# A helical minibinder against a Veg family protein

## The starting design

The starting design is a 71-residue minibinder that sets two helices against its target, a Veg family protein from Eubacteriales.

Target sequence: MNEIKRIRRSVESILGKKVHLTTNVGRNTFVEAQGVITSAYPNLFTVTLEDGQNNDQVISYTYSDVLTSTVVVKII

Starting binder sequence: SSIIDEIKDLIIEIIILAILLAQIGEELIELLEDGKASKKIIKTVYKTYRKKVRRFRKVVRELKEAIAKLQ

Predicted starting complex, target first:
Amino acid sequence: MNEIKRIRRSVESILGKKVHLTTNVGRNTFVEAQGVITSAYPNLFTVTLEDGQNNDQVISYTYSDVLTSTVVVKII
Amino acid sequence: SSIIDEIKDLIIEIIILAILLAQIGEELIELLEDGKASKKIIKTVYKTYRKKVRRFRKVVRELKEAIAKLQ
Repeated sequence: MNEIKRIRRSVESILGKKVHLTTNVGRNTFVEAQGVITSAYPNLFTVTLEDGQNNDQVISYTYSDVLTSTVVVKII
Repeated sequence: SSIIDEIKDLIIEIIILAILLAQIGEELIELLEDGKASKKIIKTVYKTYRKKVRRFRKVVRELKEAIAKLQ
């Protein structure tokens, strides 16, 4: 079973969509952010964050991060 | 038995992290060779790589500690 390929396809299908992200940054600490999925690469994707003043901050996640729920992505 | 299971799980996690680091490394090389990726994108991917390196090092330390408990 190749769940990573399914996750990659799902991310590709929502390129350009606004998303809400909940990221487990360790020690039961969760960081929430909103942004737009701007690129999908074979092993990772990027999100351009919307922080209310400047939306040029970019972060990336591996598809493994989605598989393990290290990041949870919700379309808004 | 319990410590053996812990050691097994740690080794499996290390293997998975090593594979992930190789994949991110290949991606970073491809972005650099492509020449189309912005410096911002390259730095972002590098940050992700470094987060995984930190996790890898942590799991290796945990394995060392678990091995020490065998005796």

Helix 1 lies against the target's Tyr41–Asn43 loop, Thr62 and Ser64. Helix 2 follows the target strand from Val58 to Ser60, reaching Asp56 on one side and Asp65 on the other. All structures and effects described here are model predictions, untested by experiment.

Each step makes replacements in the template, the best design up to that point, and is compared with it.

## The Ser60 strand and the Asn43 loop

The first step is T48S+Y49F. Binder Thr48 hydrogen-bonds to the side chain and backbone of target Ser60, while Tyr49 has no lasting contact. The variant is predicted to engage the target less tightly than the template does, and is dropped. It has no reliable pose to inspect. Serine keeps the hydroxyl, so the missing methyl group may matter, but Y49F could also be responsible.

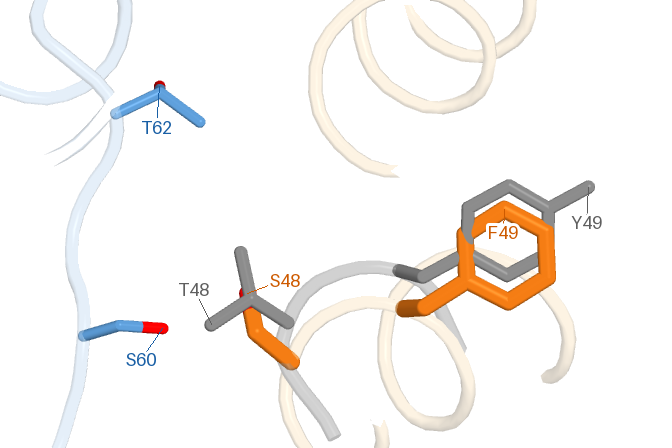
T48S+Y49F near target Ser60 and Thr62, with old side chains in gray, new ones in orange and target residues in blue. These views use one predicted model apiece and draw its polar contacts as dashes; only those that persist from model to model count as bonds in the text.

Next comes E27W+K52I. Binder Glu27 rests against target Tyr41 and Pro42 and hydrogen-bonds to Asn43; Lys52 forms a salt bridge with target Asp65. The predicted outcome is a steep decline, and the template stays. The model cannot place this binder with confidence. A bulky indole probably suits the polar loop poorly, and isoleucine cannot pair with a charge.

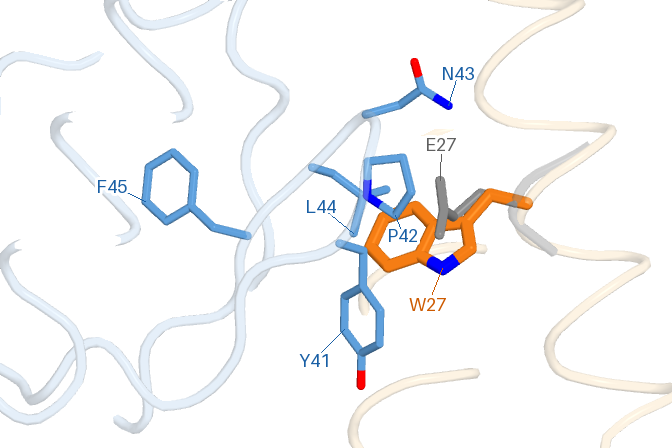
E27W laid onto the earlier design's pose, beside target residues Tyr41 to Phe45.

E27D+K58E revisits the binder glutamate at the Asn43 loop and changes Lys58, which has no steady partner on the target. The model gives greatly improved binding, and this becomes the template. Asp27 keeps the hydrogen bonds to the side chain and backbone of target Asn43, and now nestles against Pro42 and Asn43. A shorter carboxylate may hold the loop with less flexibility, although Glu58, still outside the interface, could contribute through overall charge.

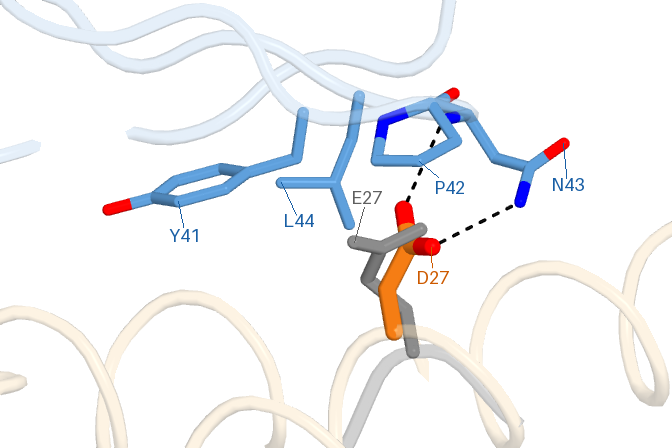
E27D beside target Tyr41, Pro42, Asn43 and Leu44.

V45Q+T48N alters binder Val45, which touches target Leu44, and Thr48, the partner of target Ser60. Predicted binding afterwards is much weaker, so neither is kept. No dependable pose emerges. Both new side chains are longer amides, which may crowd a closely fitting stretch of helix 2.

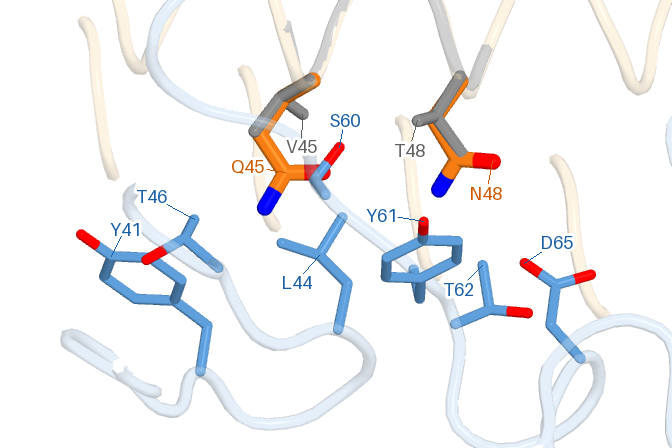
V45Q+T48N laid onto the earlier design's pose, with target residues including Leu44, Ser60 and Thr62.

## Tyr41 and the face of helix 1

In L31F+E62D, binder Leu31 starts against target Tyr41, and Glu62 makes no regular contact. Binding is predicted to improve, and both replacements enter the template. Phe31 stays on Tyr41, while binder Ile24, Asp27 and Thr48 gain contact with target Leu44. Pairing two aromatic rings plausibly seats the binder better, though the effect of E62D is not separated out.

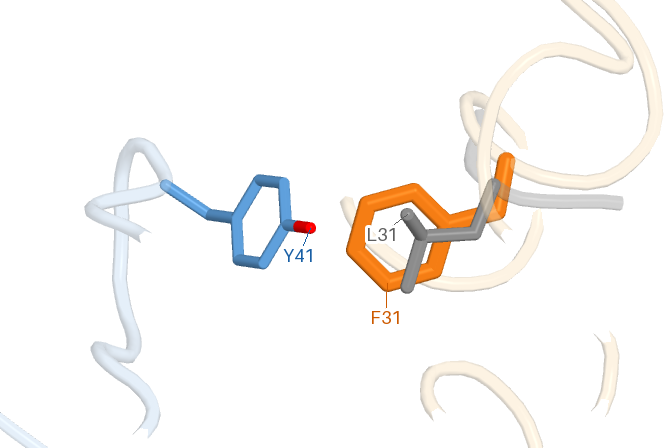
L31F beside target Tyr41.

Consider Q23K+F31W. Binder Gln23 lies against target Asn43 and hydrogen-bonds to it through its own backbone; Phe31 meets Tyr41. The pair is expected to worsen binding and is set aside. Lys23 and Trp31 keep those neighbours, but the hydrogen bond goes, and helix 1 loses contact with target Pro42 and Ser64, as well as Ile24's contact with Thr62. The larger ring or the new charge may shift the helix.

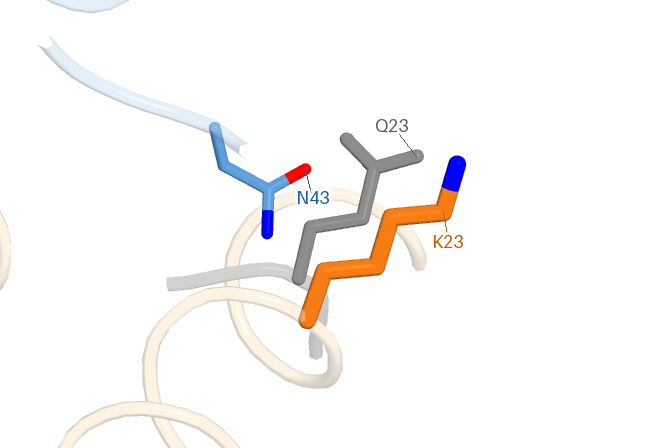
Q23K beside target Asn43.

L20Q+I41T puts polar groups in place of binder Leu20, which covers target Thr62 and Ser64, and Ile41, which touches target Tyr41 and Thr46. This binder is predicted to engage far less tightly, leaving the template unchanged. Gln20 retains only Ser64 and Thr41 only Tyr41, while binder Thr44 loses its hydrogen bonds to the target strand. Reduced nonpolar contact on both helices is a likely cause.

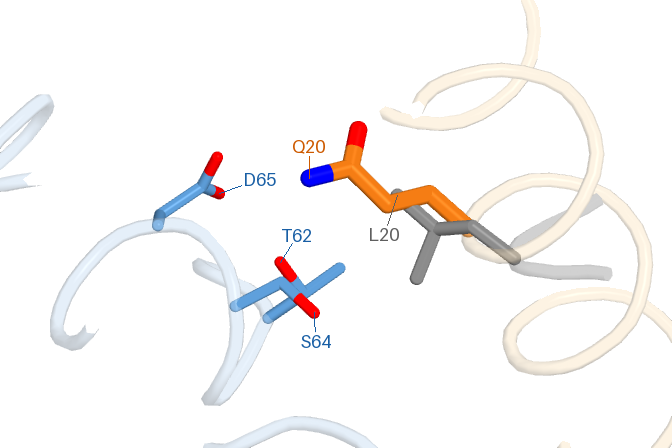
L20Q with target Thr62, Ser64 and Asp65.

## Asp56 and the strand that follows

The next change is K40R+V45L. In the template, binder Lys40 forms a salt bridge and a hydrogen bond with target Asp56 and leans on Val58; Val45 meets target Leu44. The computed outcome is a sharp decline, and the pair is discarded. The pose is too uncertain to read. Arginine preserves the charge, which makes crowding by Leu45 a reasonable suspect, as with glutamine there earlier.

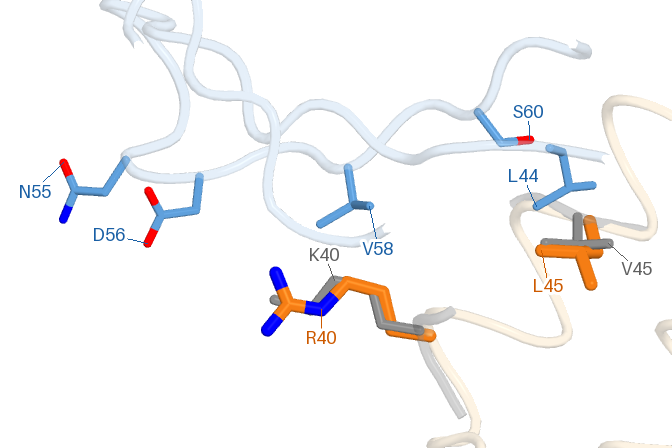
K40R+V45L with target Leu44, Asn55, Asp56, Val58 and Ser60.

F31S+K40R combines the same replacement of the lysine at target Asp56 with removal of the binder ring facing Tyr41. The model reports heavily impaired binding, so the template stands. Arg40 reproduces the lysine's contacts. Ser31 still touches Tyr41, but helix 1 rearranges, losing contacts at target Pro42, Leu44 and Ser64 while gaining others. The lost ring seems the likelier cause, though arginine is not cleared.

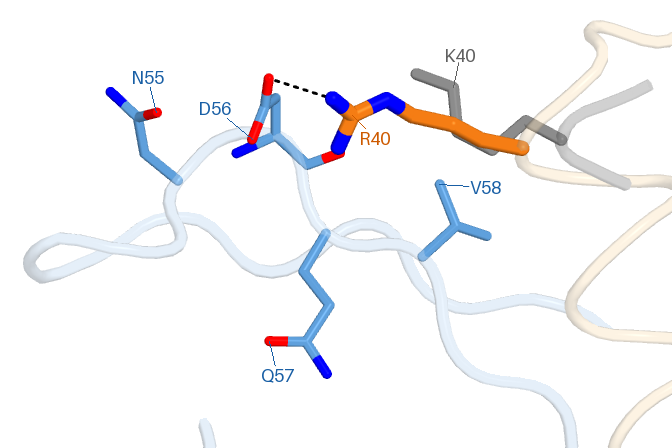
K40R with target Asn55, Asp56, Gln57 and Val58.

D27S+K40F changes two charged binder residues: Asp27, which contacts target Pro42 to Leu44, and Lys40, at Asp56 and Val58. Binding is predicted to be far weaker, and neither carries forward. Ser27 keeps only a hydrogen bond to the Asn43 side chain, Phe40 touches only Val58, and binder Thr44 loses hydrogen bonds to the strand. Serine probably cannot stand in for the carboxylate, and the bulky ring may disturb helix 2.

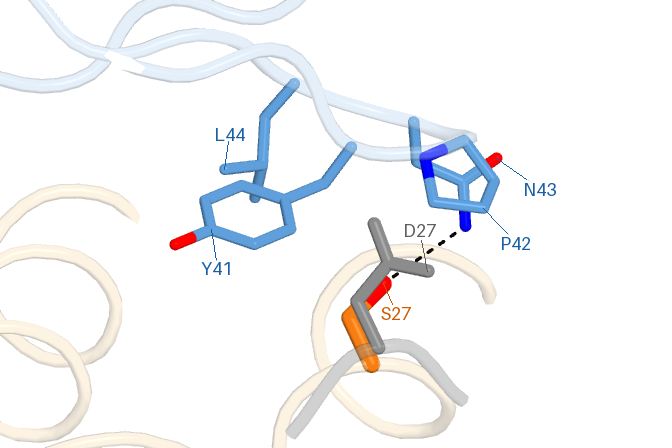
D27S beside target Tyr41, Pro42, Asn43 and Leu44.

T44A+V45A trims binder Thr44, which hydrogen-bonds to the backbone of target Val58 and Ser60, and Val45, next to target Leu44. Modelled binding improves, and the double alanine becomes the template. Ala44 fits against Val58 and Ile59 and keeps a hydrogen bond from its own backbone to Ser60, while Ala45 only grazes Leu44 and Ser60. Binder Asp27 trades some surface contact for a hydrogen bond to the Leu44 backbone. Small, helix-favoring residues may let helix 2 settle against the strand, outweighing the lost hydroxyl.

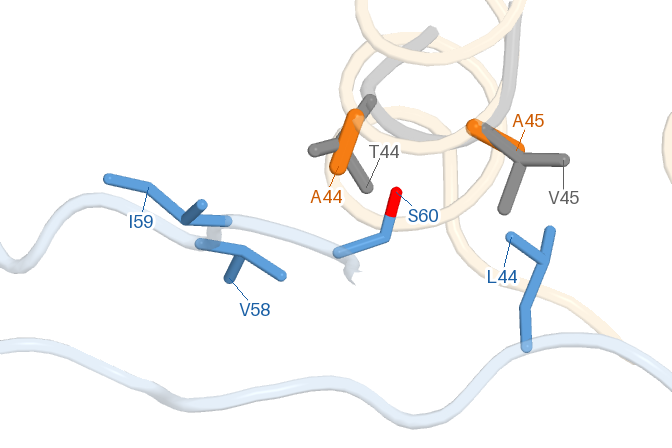
T44A+V45A with target Leu44, Val58, Ile59 and Ser60.

## Thr62 and Ser64

Now take L20Q+Q23M, at the binder leucine over target Thr62 and Ser64 and the glutamine beside Asn43. It is expected to worsen binding and is not adopted. Met23 preserves the contacts with Asn43, including the hydrogen bond from the binder backbone. Gln20 hydrogen-bonds to Ser64 but leaves Thr62, suggesting that a polar bond does not repay the lost nonpolar cover.

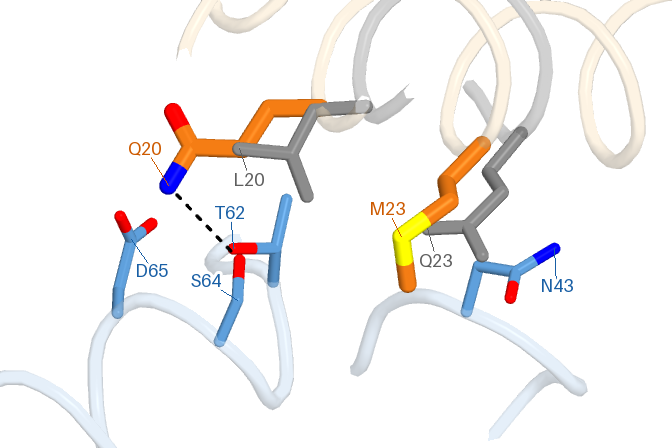
L20Q+Q23M with target Asn43, Thr62, Ser64 and Asp65.

L20Q+F31S again replaces the leucine at target Thr62 and Ser64, this time with the phenylalanine at Tyr41. The variant is predicted to hold the target much less tightly than the template, which is retained. Gln20 again bonds to Ser64, Ser31 has no stable contact, and binder Arg61 comes near the like-charged target Arg27. The drop exceeds that of the previous step, consistent with Phe31 being an important anchor.

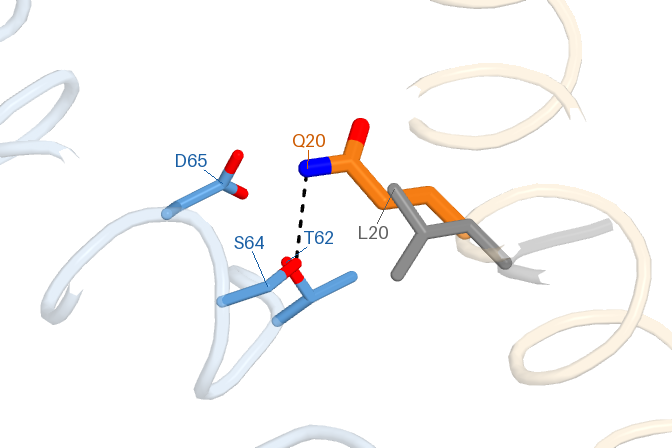
L20Q with target Thr62, Ser64 and Asp65.

## Along helix 2

Another step makes I41V+V60I. Binder Ile41 touches target Tyr41, and Val60 has no persistent contact. The predicted outcome is essentially no change, and the template is kept. Val41 reaches Tyr41 and Thr46, Ile60 stays clear of the target, and binder Phe31 gains contact with target Leu44. A slightly smaller nonpolar residue appears sufficient at position 41.

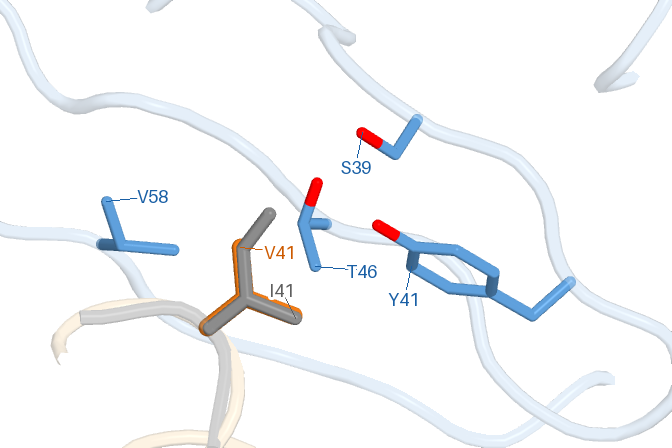
I41V with target Ser39, Tyr41, Thr46 and Val58.

K40S+K52N removes two binder lysines. Lys40 now hydrogen-bonds to the target Asp56 backbone and touches Val58, and Lys52 pairs with Asp65. The model shows roughly unaltered binding, so the template does not move. Ser40 keeps only Val58 and Asn52 loses contact, but binder Lys51 takes over the salt bridge. The Asp56 bond looks dispensable, and the neighbouring lysine may mask the loss at position 52.

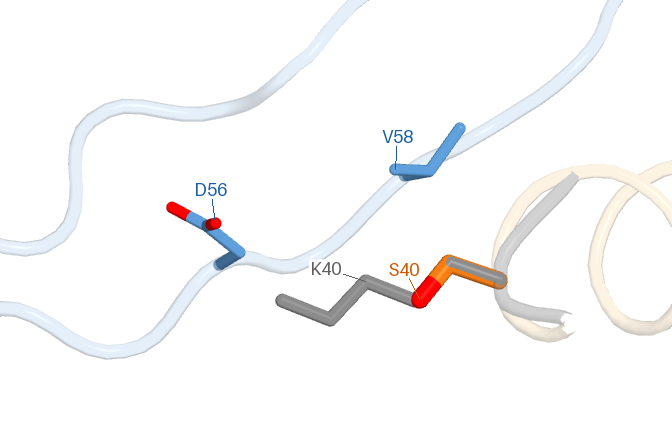
K40S with target Asp56 and Val58.

L21M+T48S changes binder Leu21, which has no steady target contact, and Thr48, hydrogen-bonded to target Ser60. Predicted binding is weaker, and the pair is left out. Met21 makes no contact and Ser48 retains the hydrogen bonds, while helix 1 shifts its contacts, with Ile24 leaving target Leu44. These changes do not clearly explain the result, but both serine variants at position 48 fare worse, hinting that the methyl group helps.

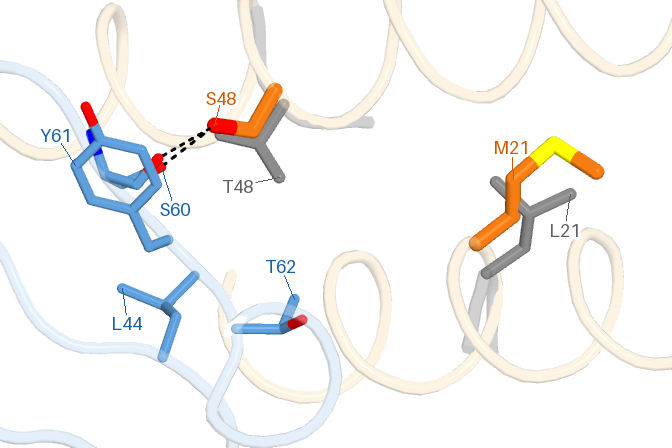
L21M+T48S with target Leu44, Ser60, Tyr61 and Thr62.

## What the target favors

The best design carries E27D+L31F+T44A+V45A+K58E+E62D. It is predicted to bind far better than the starting design, with a confidently modelled interface.

Final binder sequence: SSIIDEIKDLIIEIIILAILLAQIGEDLIEFLEDGKASKKIIKAAYKTYRKKVRRFREVVRDLKEAIAKLQ

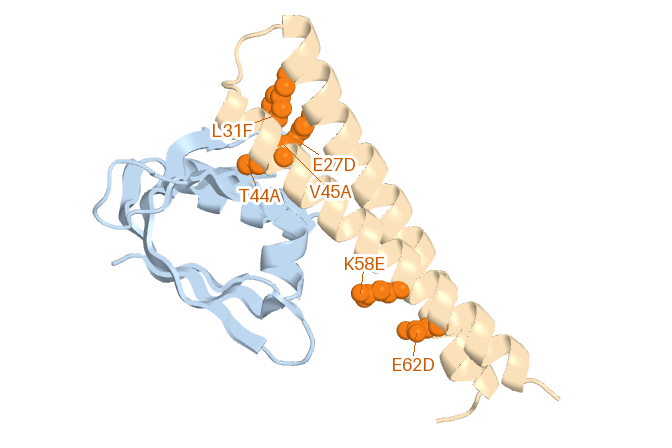
The final complex, with the target in pale blue, the binder in pale orange and side chains that differ from the start as orange spheres.

Since every step pairs two replacements, preferences at single positions are inferences. On binder helix 1, the predictions favor a short carboxylate, Asp27, bonded to the target's Asn43 loop, and a medium aromatic ring, Phe31, against Tyr41. Nonpolar Leu20 and Ile24 cover target Thr62 and its surroundings, with Gln23 beside Asn43.

On helix 2, they favor alanines at 44 and 45, threonine at 48 facing target Ser60, and isoleucine or valine at 41. The binder's lysines seem more negotiable: serine is tolerated at 40, and either Lys51 or Lys52 can pair with target Asp65.

The predictions weigh against tryptophan or serine at binder positions 27 and 31, glutamine at 20, side chains larger than valine at 45, serine or asparagine at 48, and possibly arginine or phenylalanine at 40.